# Mutations in a nanobody designed against a DUF3303 protein

The target was a DUF3303 domain-containing protein from the Bacteroidota/Chlorobiota group.

Target sequence: MTYMIIERYYRYKVKKLYQRLEVRGRQLPEGVTYINSWVDEGMSTCYQVMESESHEQLKAWMSQWKEFCEFEVIPVISSEEAKKRALQG

Starting nanobody, numbered sequentially: EVQLVESGGGLVQPGGSLRLSCAASGFTFSDYYMSWVRQAPGKGLEWIGVISPGGRTYYNPSLKSLVTISRDNSKNTLYLQMNSLRAEDTATYYCARSWYMSRGYPLDDLDIWGQGTTVTVSS

In silico complex, binder last:
């Protein structure tokens, strides 16, 4: 399943987050895939697309990073799937 | 010991208002998402909404106009303001903690629960 992850950085932890990312990478567990991400130009919020086999695997990945940001997890579908659902009704 | 204790429940007339409190202890309250959940007699759990560490709120769409969630991090306290209460709002109200928020699975995120406070809406 595909998820949009909104990560709202704790402002004084941004540098430490990127230092850890540089040293350790994303530390993705099996079954969790990073697709892409974008950070707002003010360096406050990351918009990240992930795939995960389960909510529990995604939760396990996020738990390694919880000291750096707030997490909001949104299950998402493709625009093509959204079109199919909208035209069915 | 990590603990959440709800208070402020009781009997209220239809159309009335009530504010519930949830006192948190044993953890850094300001680091966590906090949710309200309710269970009407004989019914399943109904997620009401959540407030982020930074104060951003999200609500169950069916309840959005009736409730307001707030927090006071200096008092380690979560609040639920309920207005225009109806008989169907009779329930046990729980506060609960999570370290993140999910729009798809809001009840699955909750790791610590309070004991609940009962609200009865009756004339």
């Amino acid at each position: 399943m595909t998820y949009m992850i909104i990560e709202r950085y704790y402002r004084y932890k941004v540098k430490k987050l990127y230092q850890r990312l540089e040293v350790r990478g994303r530390q993705l567990p099996e079954g969790v895939t990073y697709i892409n991400s974008w950070v707002d130009e003010g360096m406050s919020t990351c918009y990240q697309v992930m795939e995960s086999e389960s909510h529990e695997q995604l939760k396990a990945w996020m738990s390694q990073w919880k000291e750096f940001c707030e997490f909001e997890v949104i299950p998402v579908i493709s625009s093509e799937e959204a079109k199919k659902r909208a035209l069915q009704g | 010991e990590v603990q959440l204790v709800e208070s402020g429940g009781g009997l209220v007339q239809p159309g009335g208002s009530l504010r519930l409190s949830c006192a948190a202890s044993g953890f850094t309250f300001s680091d966590y998402y906090m949710s309200w959940v309710r269970q009407a007699p004989g019914k399943g759990l109904e997620w009401i909404g959540v407030i982020s560490p930074g104060g951003r709120t999200y609500y169950n769409p069916s309840l959005k106009s009736l409730v307001t969630i707030s927090r006071d991090n200096s008092k380690n306290t979560l609040y639920l303001q309920m207005n225009s209460l109806r008989a169907e709002d009779t329930a046990t109200y729980y506060c609960a903690r999570s370290w993140y928020m999910s729009r798809g699975y809001p009840l699955d995120d909750l790791d610590i629960w309070g004991q609940g406070t009962t609200v009865t809406v009756s004339s």

All structures and binding effects described here were computed, not measured.

## Glycine 54 to arginine and serine 102 to aspartate

The design with glycine 54 to arginine in CDR2 and serine 102 to aspartate in CDR3 was predicted to bind more avidly than the starting nanobody. Arg54 kept glycine's backbone hydrogen bond to target Glu70 and added a salt bridge to it. It also packed against target Tyr10 and Glu70 and hydrogen-bonded to the backbone of Arg8 and Tyr9. Asp102 hydrogen-bonded to target His55, which serine had only grazed. Neither mutation was tested alone, and both entered the template, the design used for further mutation.

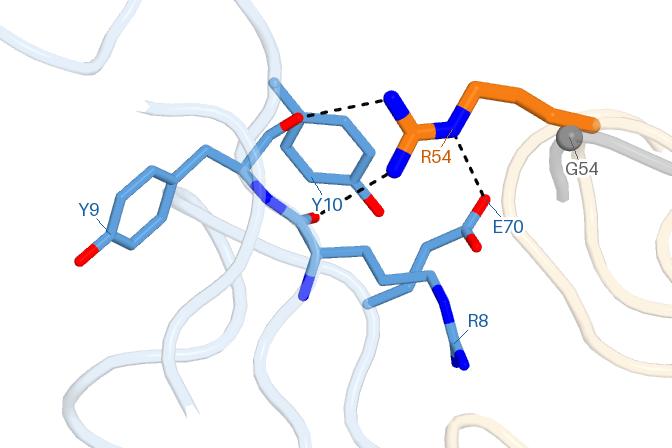
Glycine 54 to arginine, with the old residue gray, the new orange, and target Arg8, Tyr9, Tyr10 and Glu70 blue. Here and below, any dashes link polar atoms that lie close in one sampled model; the description keeps to bonds found in a majority of the models.

## Tyrosine 100 to phenylalanine

Tyrosine 100 to phenylalanine in CDR3 raised predicted binding relative to the template. The ring lost contact with target His55 but stayed against Lys59, Met62, Phe71 and Val73, while binder Asp109 gained a hydrogen bond to that histidine. This largely nonpolar pocket probably suited a ring without a hydroxyl. The mutation was kept.

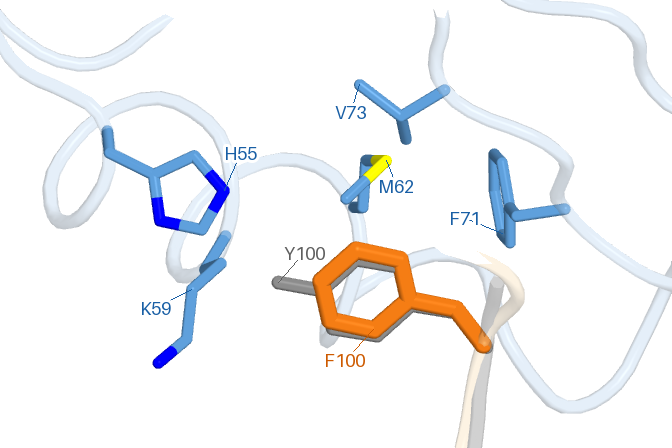
Tyrosine 100 to phenylalanine, with target His55, Lys59, Met62, Phe71 and Val73.

## Aspartate 102 to glutamate

The aspartate 102 to glutamate design was modelled as neither a stronger nor a weaker binder than the template. The longer acid preserved the hydrogen bond to target His55 and packed against His55, Val73 and Pro75. Losses elsewhere, including binder Tyr33's packing against target Glu70, may have offset this. Aspartate stayed.

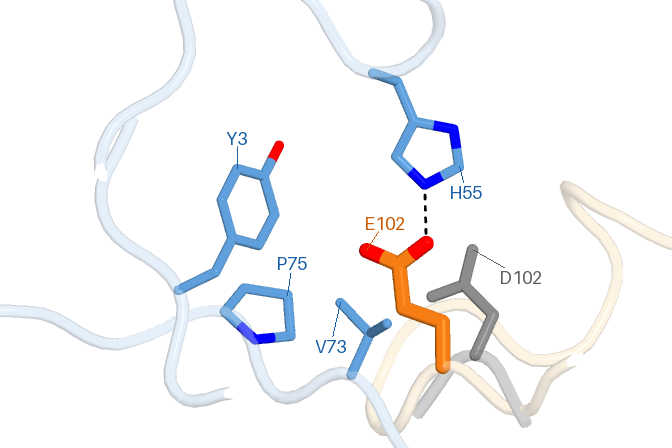
Aspartate 102 to glutamate, with target His55, Val73 and Pro75.

## Tyrosine 105 to leucine

Tyrosine 105 to leucine in CDR3 made no clear difference to predicted complex formation. Tyrosine had only brushed target Met1 and Pro75, and leucine only brushed His55, suggesting a peripheral position. The template was unchanged.

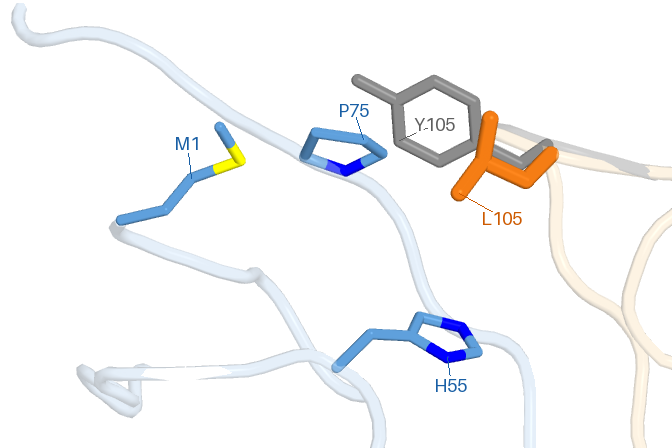
Tyrosine 105 to leucine, with target Met1, His55 and Pro75.

## Arginine 103 to phenylalanine

With arginine 103 mutated to phenylalanine in CDR3, the binder was expected to grip the target more tightly than the template did. Phenylalanine gave up a salt bridge to target Glu72 and contact with Ile74, but retained the packing against Glu72 and the backbone hydrogen bond to Val73. Binder Tyr33 and Tyr58 gained hydrogen bonds to target Glu72, which may have more than replaced the charge pair. This design became the template.

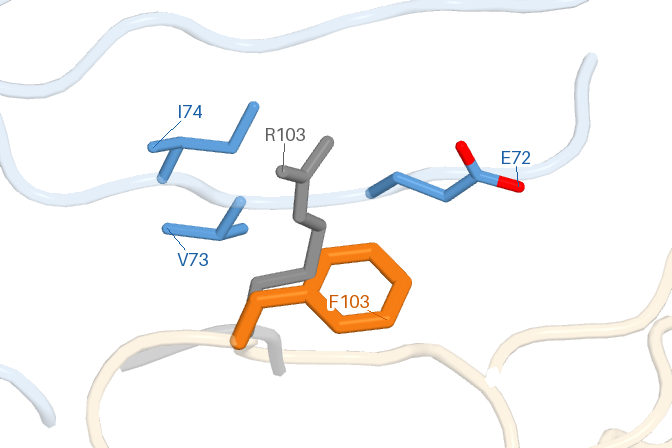
Arginine 103 to phenylalanine, with target Glu72, Val73 and Ile74.

## Phenylalanine 100 to tyrosine

Reverting phenylalanine 100 to tyrosine left the design binding less tightly in the predictions. Tyrosine hydrogen-bonded to target His55, but positions 100, 102 and 109 of the binder all stopped packing against that histidine. The hydroxyl apparently cost more than its bond returned, and phenylalanine was retained.

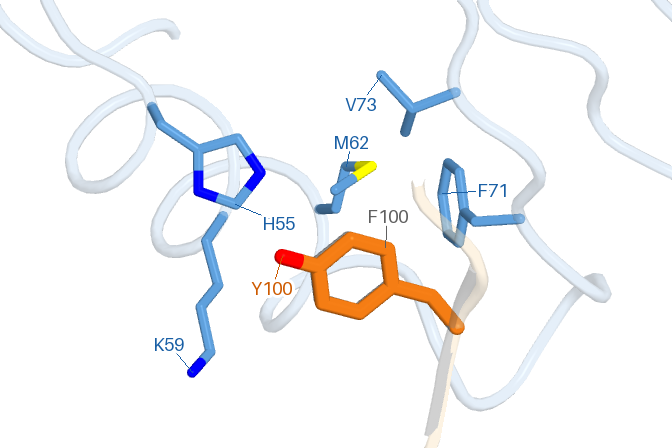
Phenylalanine 100 to tyrosine, with target His55, Lys59, Met62, Phe71 and Val73.

## Tyrosine 58 to asparagine and tryptophan 99 to histidine

The design with tyrosine 58 to asparagine in CDR2 and tryptophan 99 to histidine in CDR3 was predicted to bind far less avidly than the template. It could not be placed reliably on the target. Tyr58 had hydrogen-bonded to target Glu72, and Trp99 had covered the target's helical Lys59, Met62, Ser63 and Lys66. Losing either large aromatic could have been responsible, and both mutations were discarded.

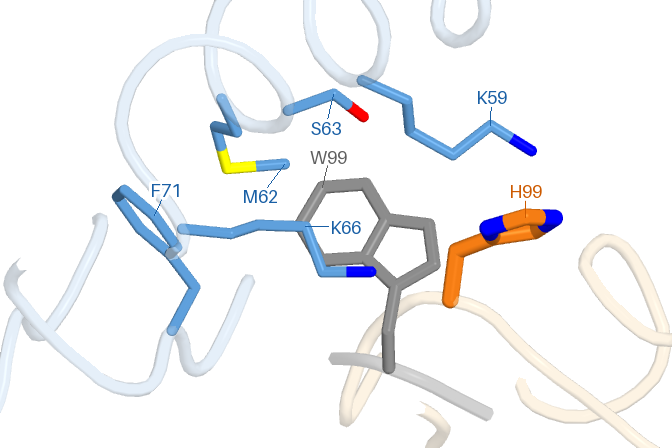
Tryptophan 99 to histidine, with target Lys59, Met62, Ser63 and Lys66.

## Tyrosine 33 to asparagine and aspartate 102 to phenylalanine

Tyrosine 33 to asparagine in CDR1, combined with aspartate 102 to phenylalanine, sharply lowered predicted binding. No dependable model of the complex emerged. Tyr33 had hydrogen-bonded to target Glu72 and the Phe71 backbone, and Asp102 to target His55. Asparagine was perhaps too short for its bonds, and phenylalanine lacked a polar group, but their effects could not be separated. Neither was kept.

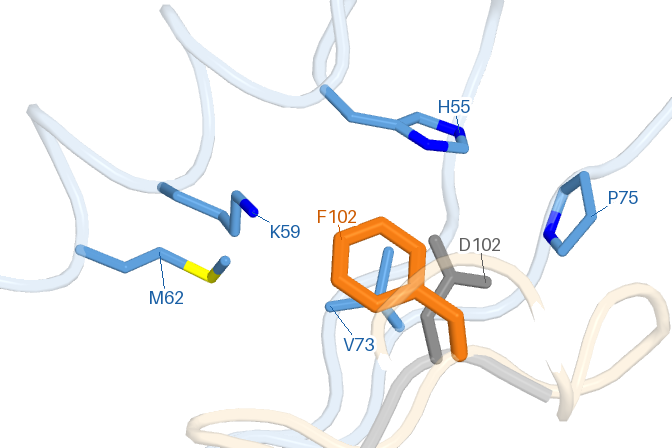
Aspartate 102 to phenylalanine, with target His55, Val73 and Pro75.

## Arginine 54 to isoleucine

The arginine 54 to isoleucine design was computed to be a much weaker binder than the template. Its position on the target was uncertain. A short, nonpolar side chain could not reproduce arginine's salt bridge to target Glu70 or its bonds to the Arg8 and Tyr9 backbone, which probably explained the loss. Arginine stayed.

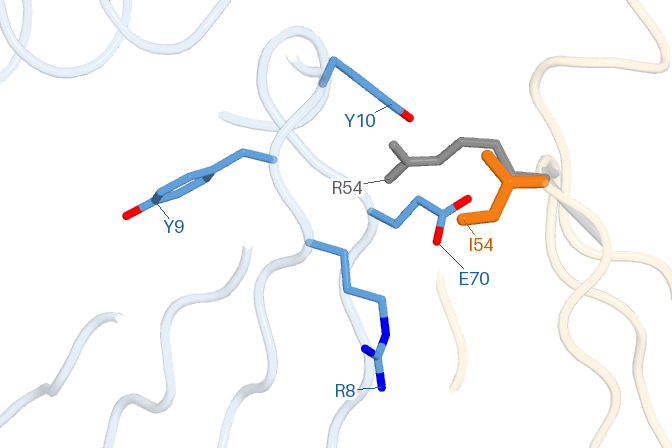
Arginine 54 to isoleucine, with target Arg8, Tyr9, Tyr10 and Glu70.

## Arginine 56 to leucine

For arginine 56 to leucine in CDR2, the predicted consequence was a large loss in complex formation. Leucine still lay against target Arg8 and removed a close pairing of positive charges, which might have seemed helpful. However, binder Arg54 lost its packing against target Tyr10 and its backbone hydrogen bond to Glu70, suggesting that Arg56 helped to position the loop. The mutation was dropped.

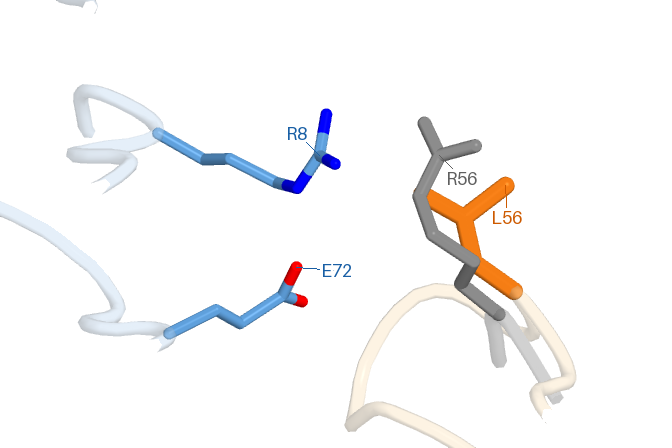
Arginine 56 to leucine, with target Arg8 and Glu72.

## Serine 52 to threonine and glycine 104 to glutamine

With serine 52 to threonine in CDR2 and glycine 104 to glutamine in CDR3, the binder was expected to grip far more loosely than the template. Modelling gave no convincing arrangement of the complex. Serine had only skimmed target Glu70, and glycine target Val73 and Pro75, so their contacts did not explain the result. Added bulk may have distorted either loop. Neither mutation was adopted.

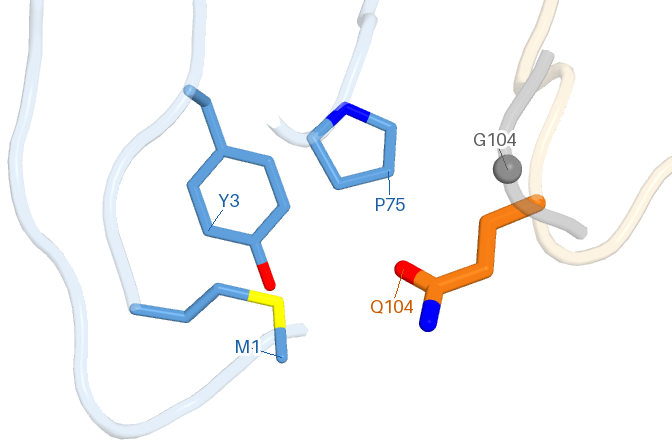
Glycine 104 to glutamine, with target Met1, Tyr3 and Pro75.

## Tyrosine 33 to histidine

Tyrosine 33 to histidine left the design binding less tightly, according to the calculations. Tyrosine had packed against target Glu70 and Glu72 and hydrogen-bonded to Glu72 and the Phe71 backbone, whereas histidine scarcely reached Glu70 and Phe71. The smaller ring was probably too short to engage this strand, and tyrosine remained.

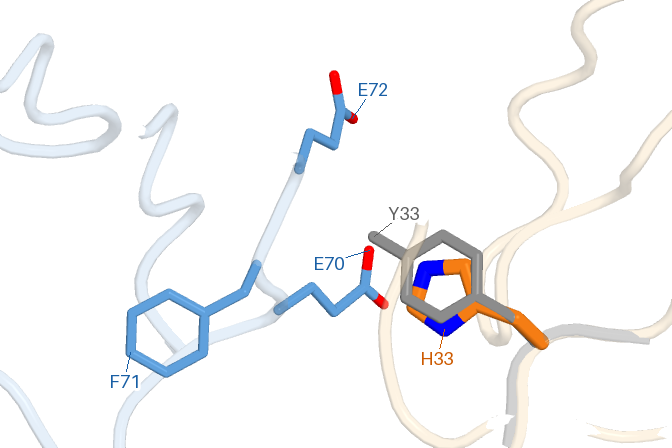
Tyrosine 33 to histidine, with target Glu70, Phe71 and Glu72.

## Tyrosine 58 to histidine

The design with tyrosine 58 to histidine was predicted to bind about as avidly as the template. Tyrosine's hydrogen bond and packing with target Glu72 dwindled to a marginal contact, so they appeared dispensable in this background. The mutation was not carried forward.

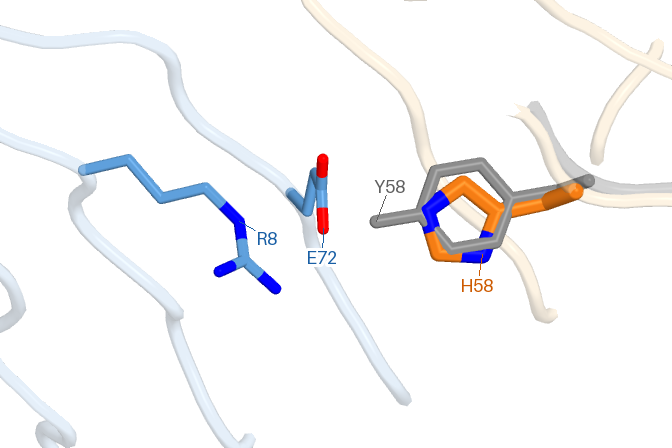
Tyrosine 58 to histidine, with target Arg8 and Glu72.

## Methionine 101 to phenylalanine

Methionine 101 to phenylalanine in CDR3 increased predicted binding over the template. Both residues paired backbone to backbone with target Phe71 and Val73, so direct contacts did not explain the gain. Binder Phe103 gained packing against target Ile74, perhaps reflecting a better-seated loop. This design became the template.

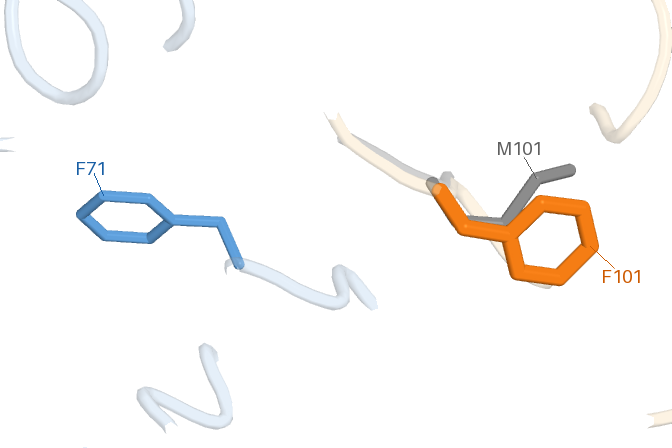
Methionine 101 to phenylalanine, with target Phe71.

## Phenylalanine 100 to asparagine

The phenylalanine 100 to asparagine design was modelled as a weaker binder than the template. Asparagine hydrogen-bonded to target Lys59 and still touched Met62 and Phe71, but no longer packed against Lys59 or Val73. As with tyrosine, a polar bond seemed a poor exchange for nonpolar packing. Phenylalanine stayed.

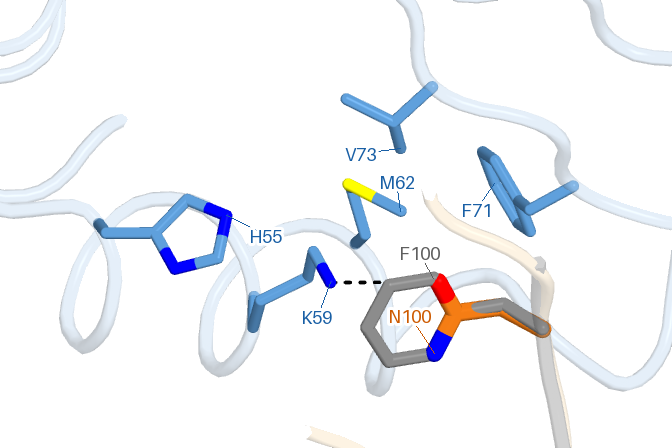
Phenylalanine 100 to asparagine, with target Lys59, Met62, Phe71 and Val73.

## Glycine 104 to tyrosine

Glycine 104 to tyrosine brought a loss in predicted complex formation. Tyrosine rested against target Pro75, which glycine had hardly contacted, so the contacts offered no explanation. The loop may have needed glycine's small size or backbone freedom, consistent with the design containing glutamine here. Glycine was retained.

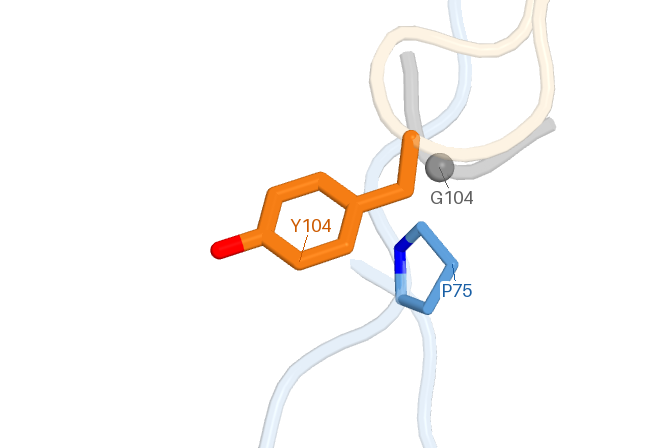
Glycine 104 to tyrosine, with target Pro75.

## Tyrosine 58 to histidine alongside Phe101

Once tyrosine 58 to histidine was made in the template containing Phe101, the binder was expected to grip more loosely. Here tyrosine had hydrogen-bonded to target Arg8 as well as Glu72, and histidine kept neither bond. That additional loss may explain why a previously neutral mutation now carried a cost, even though binder Arg56 gained salt bridges to target Glu70 and Glu72. Tyrosine stayed.

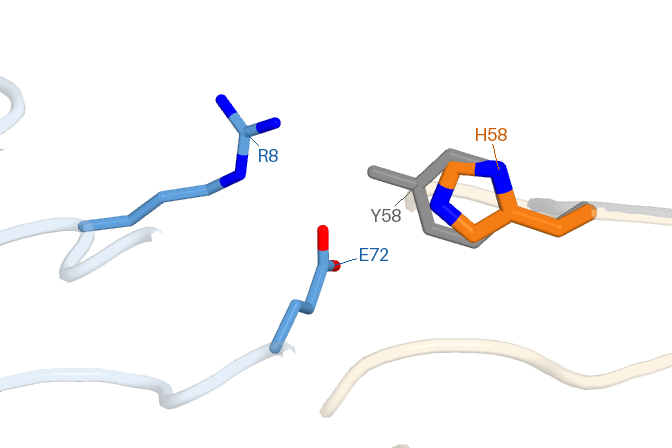
Tyrosine 58 to histidine, with target Arg8 and Glu72.

## Aspartate 109 to serine

Aspartate 109 to serine in CDR3 left the design binding less tightly in the model. Aspartate had formed a hydrogen bond to target His55 and a salt bridge to Lys59, whereas serine made no lasting contact. This part of the helix probably favored a negative charge, and aspartate was kept.

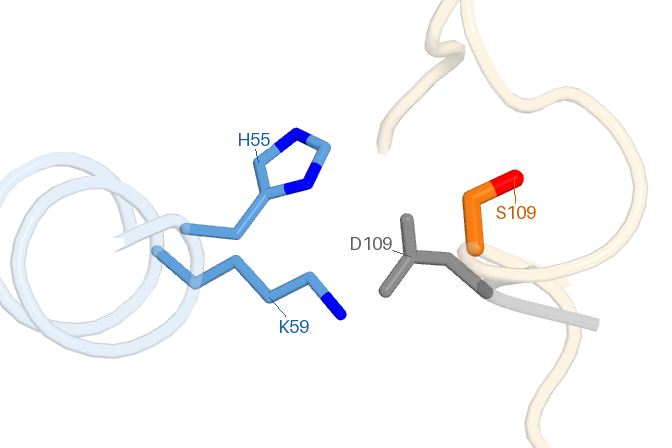
Aspartate 109 to serine, with target His55 and Lys59.

## Arginine 56 to tryptophan

The design with arginine 56 to tryptophan was predicted to bind far less avidly than the template. Like leucine, tryptophan removed the like-charge pairing while still touching target Arg8, so the contacts did not account for the drop. Arginine's charge may have complemented nearby target Glu70 and Glu72, which it reached in some other designs. The mutation was discarded.

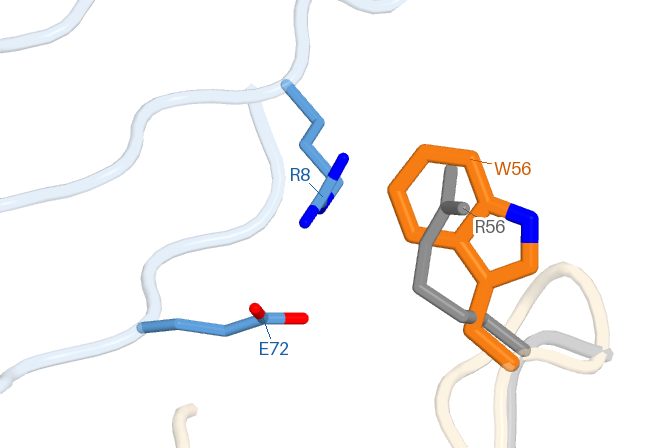
Arginine 56 to tryptophan, with target Arg8 and Glu72.

## The combined mutations

The best design combined glycine 54 to arginine, tyrosine 100 to phenylalanine, methionine 101 to phenylalanine, serine 102 to aspartate and arginine 103 to phenylalanine. It was predicted to bind far better than the starting nanobody, with a confidently modelled interface.

Final sequence: EVQLVESGGGLVQPGGSLRLSCAASGFTFSDYYMSWVRQAPGKGLEWIGVISPRGRTYYNPSLKSLVTISRDNSKNTLYLQMNSLRAEDTATYYCARSWFFDFGYPLDDLDIWGQGTTVTVSS

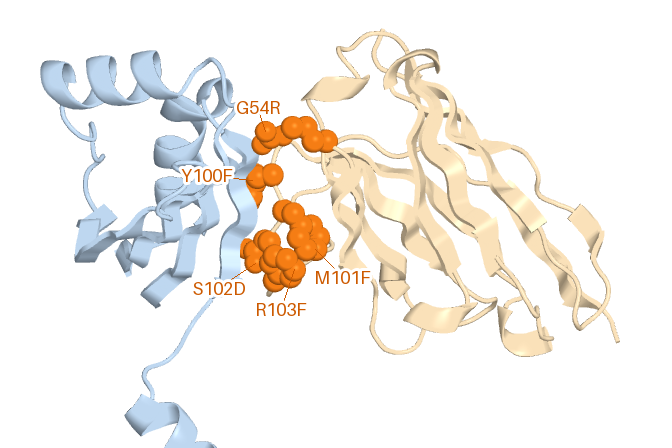
The final complex, with the target pale blue, the binder pale orange and the mutated side chains as orange spheres.

The predictions favored a binder that paired its backbone at positions 101 and 103 with target Phe71 and Val73, with phenylalanine preferred at both. Along that target strand, they favored Tyr33 and Tyr58 for hydrogen bonds to Glu72, and Arg54 for a salt bridge to Glu70. Against the target helix, they favored a nonpolar ring at binder position 100 beside Trp99, with acids at 102 and 109 facing target His55 and Lys59. Either acid served at 102, and position 105 tolerated leucine.

On the binder, the predictions disfavored polar groups at 100, smaller side chains at 33 and, in the final background, 58, hydrophobic replacements for Arg54 or Arg56, loss of the charge at 109, and bulk in place of Gly104.